Mutations in a nanobody against an Enterococcus HTH LytTR-type domain-containing protein

The nanobody covers a surface in the C-terminal part of the target, an HTH LytTR-type domain-containing protein from Enterococcus. The patch comprises a strand, a short helical turn before it, and the end of the last helix with the tail that follows. All structures and binding changes described here are computational predictions, and none has been measured.

Target sequence: MHINFTWVKEKAINEIDIFANPENEARLLHIEKQLQQEQELLAIDPKNNRSVKLSLNQILSFETLGHLVKVTLLDQKSYILQKRLKELTALESQNFYRINNSQILNLNCIQSFQLGEHARLEVHTQTASIYVVSRHYAKNIKEKLSCSNN

Starting nanobody sequence: QVQLVESGGGLVQAGGSLRLACIASGRTSSLGNMAWFRQAPGKEREFVAAIQSFTGNIYYGESVKGRFTISRDNAKNTVYLQMNRLKPEDTAVYFCAAAELWYRNVPPESIYDFWGQGTQVTVSS

Folding the sequences together gives this model.
């Protein structure tokens, strides 16, 4: 099997186009399943100190909490992640980006934003929560939100 | 605080082209979205197109997709609507609208706080 990679900067990070002979359909359906397998994070429920597996598609944000990270879900529940925020930058492939010195936000959850003071962005999420993108990160966030939709 | 003035309307034959312009003045740096709407006599106002200032995202109404093109000239604070292959059903008053919010999908009409007076477009058969 020969595999070639073509990198297209305009392609969204969460999109992959695969071009192949139809005889590879069964093989590609198997690969599709592996690519769509949700990544999970092991976190701690602060109410009972038990480990919980969290699906990335349920996560709204990460926030620093001393040497730990607070994970907030779309249903507003919070958990503790035994990692530092800098260890989560690999999740950019899943559309999680740093928005300020203390927070990472799921950009899929952004519904709207407007300009705030001092070149910051005031972001409103699908759950009506409000986040602030600091000046340092604002350009990158605007770039990641750039797409043509209809 | 923000004023919008449309121009470029007029009479055109079916199959023709027309370009509308909307000039924004006042506190335009905070505008995150500019859009075109249209209203034919006796009908509700219909979304035509929107352009997001901060990201460049563009949206079209289904009835105009592929025929109309929205664009922006940041130096002139002007948004254009290029209308090609015009049909009699495109006859309407065209309104420019603006909002401070960037919006992920087609923005609901209710987010637009600033409106122009409108410019008439008439397409004859």
């Amino acid at each position: 099997m020969h595999i070639n990679f073509t990198w297209v900067k305009e392609k969204a990070i969460n999109e992959i186009d695969i071009f192949a002979n139809p005889e590879n359909e069964a093989r590609l359906l198997h690969i599709e399943k592996q690519l769509q397998q949700e990544q999970e994070l092991l976190a701690i429920d602060p109410k009972n100190n038990r480990s919980v597996k969290l699906s990335l598609n349920q996560i709204l944000s990460f926030e620093t909490l001393g040497h730990l990270v607070k994970v907030t879900l779309l249903d507003q529940k919070s958990y503790i992640l035994q990692k530092r925020l800098k260890e989560l930058t690999a999740l950019e492939s899943q559309n999680f980006y740093r928005i300020n010195n203390s927070q990472i936000l799921n950009l899929n959850c952004i519904q709207s934003f407007q300009l705030g003071e001092h070149a910051r962005l005031e972001v409103h999420t699908q759950t009506a929560s409000i986040y602030v993108v600091s000046r340092h990160y604002a350009k990158n966030i605007k770039e990641k939100l750039s797409c043509s939709n209809n | 605080q923000v004023q919008l003035v449309e121009s470029g309307g007029g009479l055109v034959q079916a199959g023709g082209s027309l370009r509308l312009a909307c000039i924004a003045s006042g506190r335009t740096s905070s505008l995150g979205n500019m859009a075109w709407f249209r209203q034919a006599p006796g009908k509700e106002r219909e979304f035509v197109a929107a352009i997001q200032s901060f990201t460049g995202n563009i949206y079209y109404g289904e009835s105009v997709k592929g025929r109309f093109t929205i664009s922006r000239d940041n130096a002139k604070n002007t948004v254009y609507l290029q209308m090609n292959r015009l049909k009699p059903e495109d006859t309407a008053v065209y309104f420019c609208a603006a909002a401070e919010l960037w919006y992920r999908n087609v923005p609901p009409e209710s987010i637009y706080d600033f409106w122009g007076q409108g410019t008439q477009v008439t397409v004859s058969s």

Residues are numbered sequentially along each chain, without an antibody numbering scheme. In the starting model, binder CDR3 residues Leu101, Trp102, Tyr103 and Arg104 run along the target strand from Gln111 to Gln114, with Arg104 reaching the preceding turn. In CDR2, binder Phe54 rests against target Phe113, Leu115 and Lys142, while Thr55 and Asn57 meet the end of the target helix and the start of the tail. Each mutant is made from, and compared with, the baseline, meaning the best design up to that point.

For the N57R+L101N mutant, the interface is predicted to bind far worse. In the baseline, binder Asn57 hydrogen-bonds to the backbone of target Leu145 and Cys147, and binder Leu101 lies against target Gln114. The mutant cannot be placed reliably on the target, so its contacts are unknown. Arginine may be too long for a site so close to the target backbone, but the two mutations cannot be separated. The starting design remains the baseline.

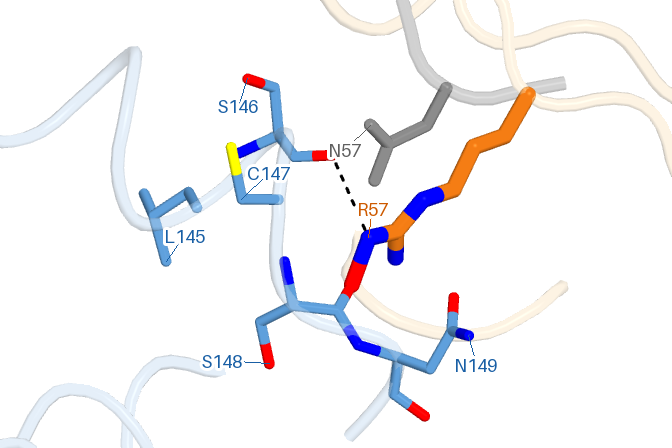
N57R is shown near target Leu145, Ser146 and Cys147, with the old side chain gray, the new one orange and target residues blue. The close-ups each come from a single predicted structure, whose polar contacts are dashed; the text follows the consensus of the predictions, so the two can differ.

The L101Q mutation is predicted to enhance affinity. Where binder Leu101 pressed against target Gln114, the glutamine only grazes Ser112, Phe113 and Gln114, and binder Asn57 loses its hold on target Cys147. These contacts do not explain the gain, although an amide is chemically a reasonable neighbour for serine and glutamine side chains. L101Q enters the baseline.

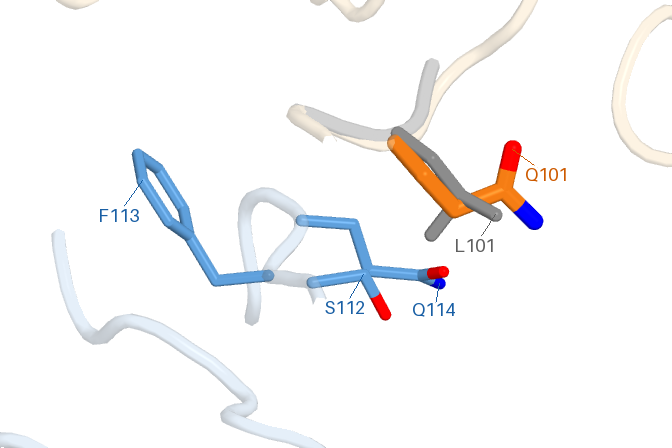
L101Q is shown beside target Ser112, Phe113 and Gln114.

After F54M+N105V, the binder is expected to show a large loss in affinity. Binder Phe54 sits against target Phe113 and Leu115 in the baseline, whereas binder Asn105 only brushes target Asn150. The mutant has no dependable binding geometry. A flexible methionine may be a poor substitute for a flat ring on this hydrophobic patch, though the valine could also contribute. Neither mutation is kept.

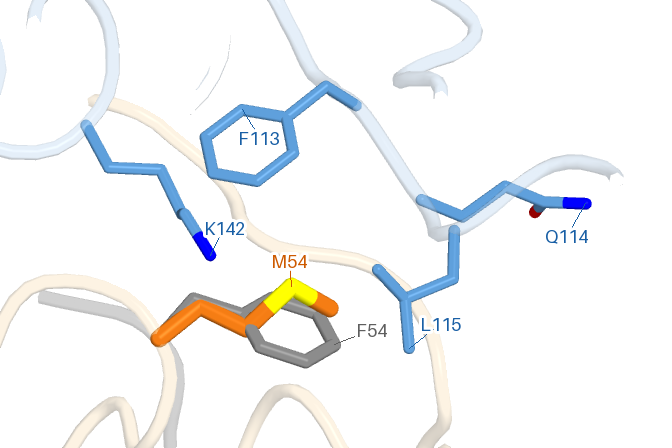
F54M is shown with target Phe113, Gln114, Leu115 and Lys142.

The binder carrying N57W falls far below the baseline in predicted binding. Binder Asn57 at this stage makes only glancing contact with target Leu145, Ser146 and Asn150, yet with tryptophan in its place the model finds no convincing complex. Since little direct contact is given up, the likelier cause is the bulk of the indole beside the target's tail. The asparagine stays.

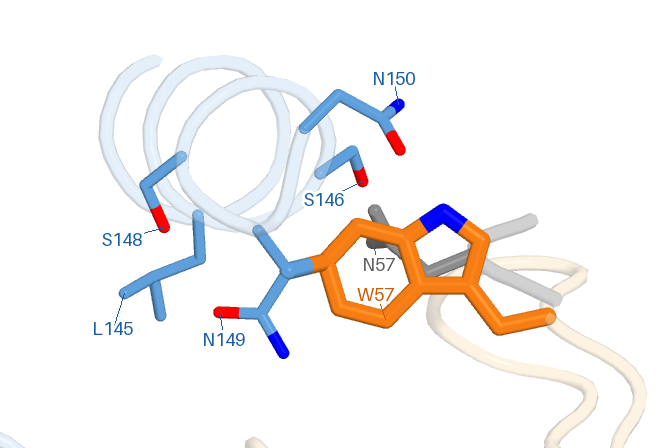
N57W is shown near target Leu145, Ser146 and Asn150.

For F54L+W102I, computed binding to the target is much lower. Both mutations replace aromatic rings with smaller, branched side chains. Binder Phe54 covers target Phe113 and Leu115, while binder Trp102 covers Ser112, Phe113 and Leu145 and forms a main-chain hydrogen bond with Phe113. The mutant's position on the target is uncertain. Hydrophobicity alone seems insufficient around target Phe113, but the loss cannot be assigned to either site. The baseline is unchanged.

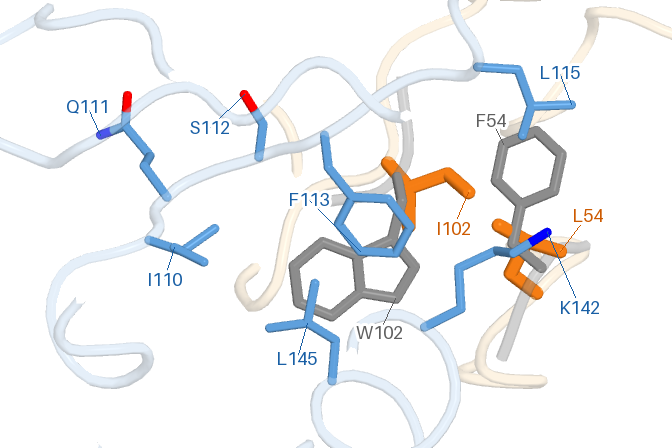
W102I and F54L are shown with target Ser112, Phe113, Leu115 and Leu145.

The T55H+Y103E mutant is modelled as binding far worse. Binder Thr55 nestles against target Leu145 and Ser146, and binder Tyr103 lies over target Gln111 and Ser112, hydrogen-bonding to the former. No trustworthy arrangement emerges for the mutant. Histidine may crowd the helix end, and glutamate puts a charge where a ring covered the strand, so either could be responsible. Both are discarded.

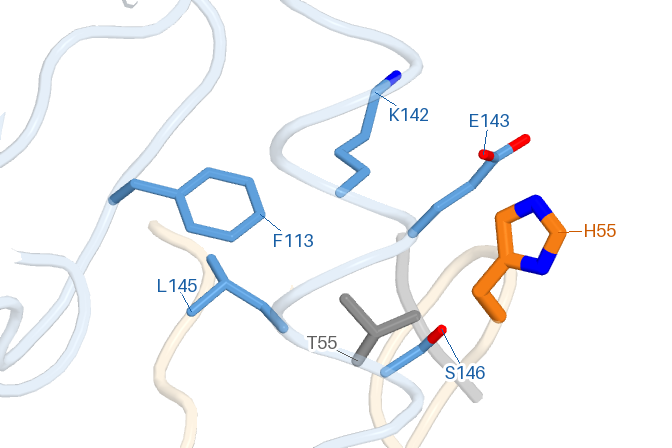
T55H is shown near target Lys142, Leu145 and Ser146, with the mutant overlaid on the earlier design's pose.

R104Y is predicted to be strongly affinity-reducing. Binder Arg104 hydrogen-bonds to the backbone of target Leu107 and Ile110, contacts Asn108 and Gln111, and pairs its own main chain with that of Gln111. With tyrosine, the binder is no longer docked with any certainty. A guanidinium group on a long, flexible stem is well suited to donating hydrogen bonds to backbone carbonyls in a turn, which a rigid phenol probably cannot reproduce. Arginine is retained.

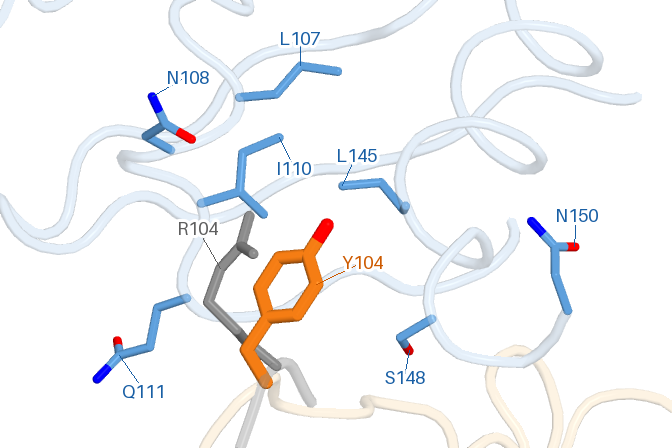
R104Y is shown with target Leu107, Asn108, Ile110 and Gln111.

After R104Q, the binder shows a large predicted loss in affinity. The mutation removes the guanidinium that binder Arg104 presents to the target backbone at Leu107 and Ile110, and again no reliable complex is obtained. Glutamine can donate hydrogen bonds but is shorter and uncharged. Taken with the tyrosine result, this suggests that the site needs the reach, charge or donor geometry of arginine. The baseline stands.

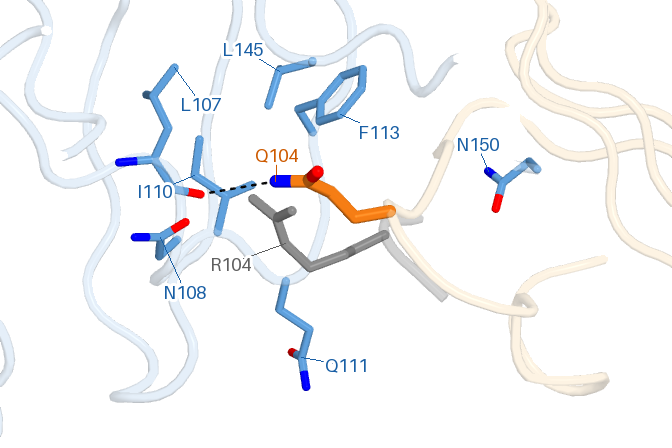
R104Q is shown near target Leu107, Asn108, Ile110 and Gln111.

The binder carrying T55N underperforms the baseline in predicted binding. Binder Thr55 touches both Leu145 and Ser146 of the target, but asparagine keeps only the contact with Ser146. Further off, binder Arg104 loses its packing against target Asn108 and Gln111. The compact threonine, with its methyl group, probably fits beside the leucine better than a polar amide does. T55N is dropped.

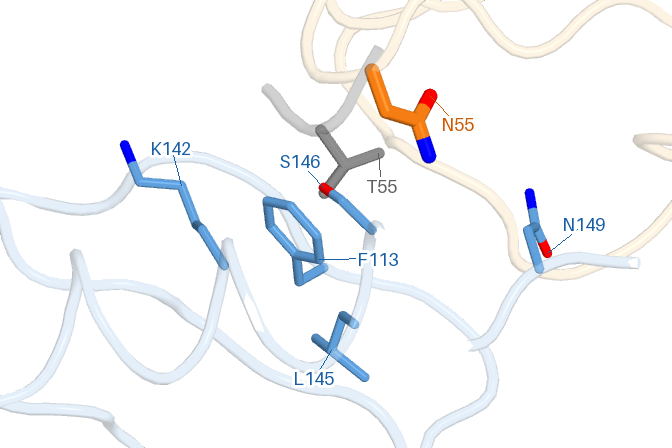
T55N is shown with target Lys142, Leu145 and Ser146.

For W102L+Y103Q, modelled binding is much lower. The mutations remove adjacent binder rings that together cover the target strand from Gln111 to Phe113 and extend to Leu145. The mutant cannot be positioned with confidence. Leucine preserves hydrophobicity and glutamine preserves hydrogen-bonding capacity, but neither offers a broad, flat face, which may be what this stretch requires. Their separate effects are unknown, and neither is carried forward.

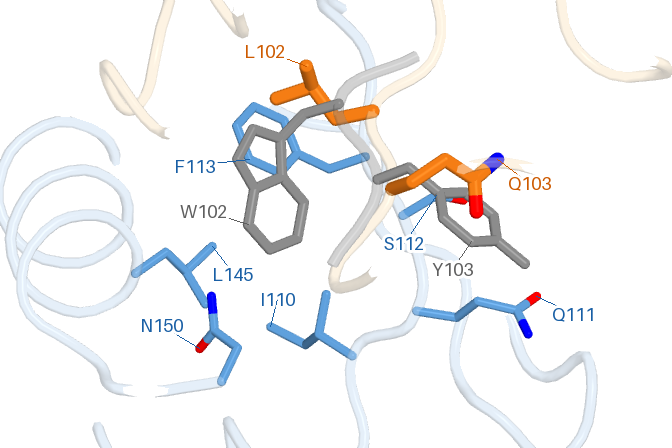
W102L and Y103Q are shown near target Gln111, Ser112, Phe113 and Leu145, with the mutant overlaid on the earlier design's pose.

For the G56D+P108S mutant, the interface is predicted to bind better. Neither binder position makes sustained contact with the target before or after mutation. Elsewhere, binder Asn57 gains a hydrogen bond to the backbone of target Leu145 and contact with Ser146, and binder Gln101 gains a hydrogen bond to target Ser112, while binder Tyr103 loses its packing on target Gln111. Replacing glycine and proline alters backbone preferences, so the benefit may come indirectly from the shape of CDR2 or CDR3. Both mutations join the baseline, with neither credited individually.

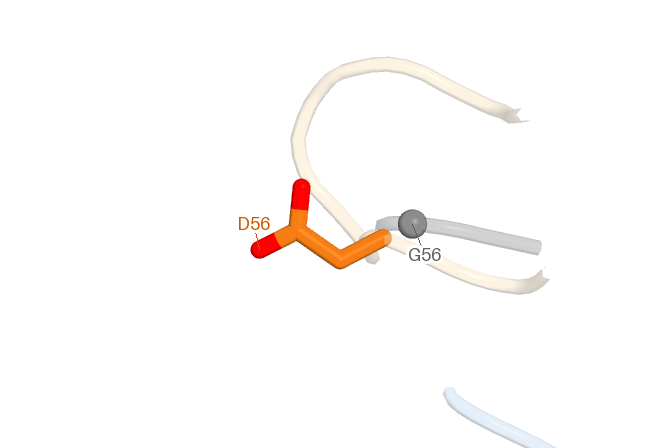
G56D is shown with no target residue close enough to be drawn.

F54Y is predicted to be affinity-enhancing. Binder Tyr54 lies against target Phe113, Leu115 and Lys142, just as the phenylalanine does in the baseline, so the contacts give no direct account of the gain. The ring is preserved, unlike in the methionine and leucine mutants, and the added hydroxyl may suit the edge of a hydrophobic patch bordered by lysine. F54Y is carried forward.

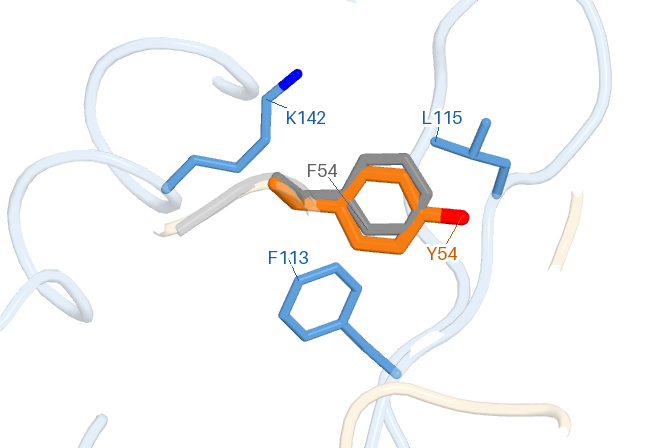
F54Y is shown against target Phe113, Leu115 and Lys142.

After N57S+E100D, the binder is expected to gain affinity over the baseline. Binder Asn57 here hydrogen-bonds to the backbone of target Leu145 and Cys147 and rests against Ser146 and Cys147, whereas serine keeps only the bond to Cys147. Binder position 100 has no stable target contact as either acid. New hydrogen bonds appear nearby, from the main chain of binder Ile58 to target Ser148 and the Asn149 backbone, and from binder Tyr59 to the target Cys147 backbone. The smaller serine may let the tail settle along CDR2, although a contribution from E100D cannot be excluded. Both mutations are adopted.

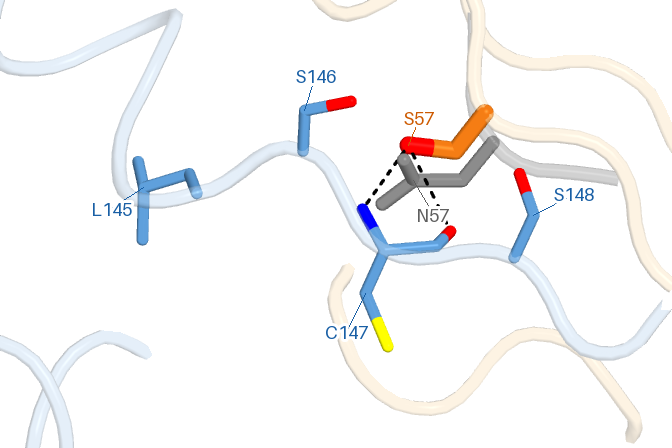
N57S is shown beside target Leu145, Ser146, Cys147 and Ser148.

The binder carrying D56A+S57T falls well short of the baseline, with a large drop in predicted binding. Binder Asp56 lightly touches target Ser148, and alanine makes no lasting contact. Binder Thr57 loses the serine's hydrogen bond to target Cys147 and merely skims Ser146. The main-chain hydrogen bonds from binder Thr55 to target Ser146, and from binder Ile58 to target Ser148 and Asn149, also disappear. The extra methyl group may displace the tail, or removing the aspartate may reshape the loop. Neither mutation is kept.

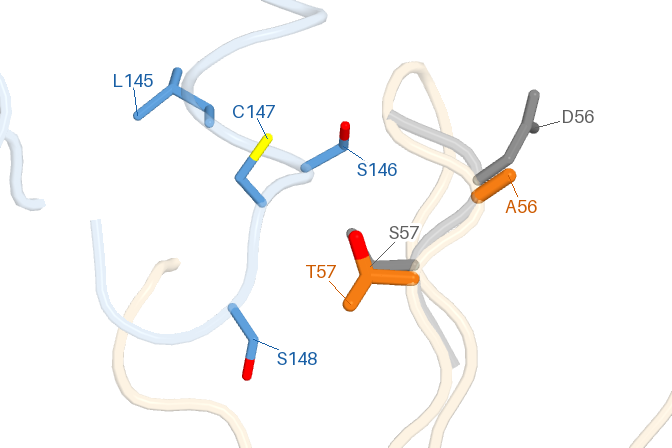
S57T and D56A are shown with target Leu145, Ser146, Cys147 and Ser148.

For Y103P+R104N, predicted binding to the target is far lower. Binder Tyr103 lies against target Ser112, and binder Arg104 hydrogen-bonds to the backbone of target Leu107, Ile110 and Gln111. The model gives no credible placement for the mutant. Proline could distort the segment that pairs with the target strand, and asparagine is probably too short to reach the turn, consistent with the other replacements of Arg104. The baseline is retained.

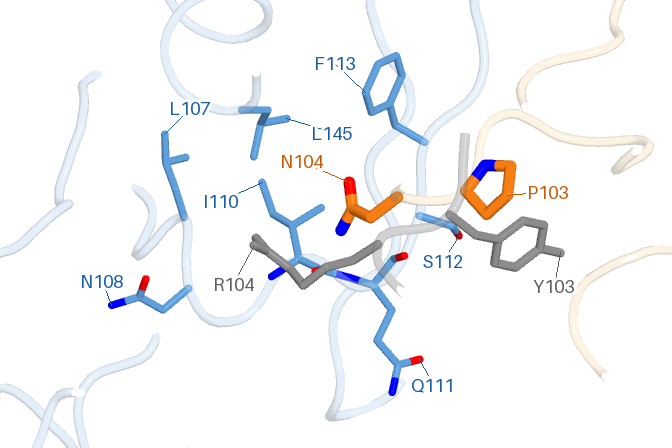
R104N and Y103P are shown near target Leu107, Ile110, Gln111 and Ser112, with the mutant overlaid on the earlier design's pose.

The best design overall carries F54Y+G56D+N57S+E100D+L101Q+P108S. It is predicted to bind far better than the starting nanobody, and its interface is modelled with confidence. Binder Gln101 hydrogen-bonds to target Ser112 and Gln114, and contact with the tail extends to binder framework residues Tyr60 and Lys65, which engage target Asn149 and Asn150.

Final nanobody sequence: QVQLVESGGGLVQAGGSLRLACIASGRTSSLGNMAWFRQAPGKEREFVAAIQSYTDSIYYGESVKGRFTISRDNAKNTVYLQMNRLKPEDTAVYFCAAADQWYRNVPSESIYDFWGQGTQVTVSS

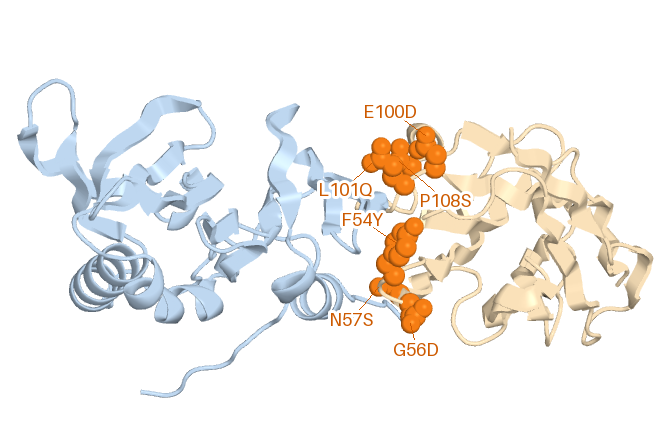
The whole final complex is shown with the target pale blue, the binder pale orange and the side chains that differ from the start as orange spheres.

The predictions favor a binder that pairs its main chain with the target strand at Gln111 and Phe113 and surrounds target Phe113 with aromatic rings, namely Trp102 and a residue at 54 where tyrosine is preferred to phenylalanine. They favor binder Arg104 for the backbone of the turn at target Leu107 and Ile110, Tyr103 over the strand, and Gln101 beside target Ser112 and Gln114. At the helix end and tail, they favor small hydroxyl-bearing side chains, Thr55 and Ser57, with room for the binder backbone at Ile58 to meet the target. Binder Asp56 with Ser108, and Asp100 with Ser57, are supported only as pairs. The clearest changes to avoid are replacing Arg104, placing tryptophan at 57 and placing asparagine at 55. Non-aromatic residues at 54, 102 and 103, and arginine or threonine at 57, are also disfavored, though that evidence comes only from double mutants.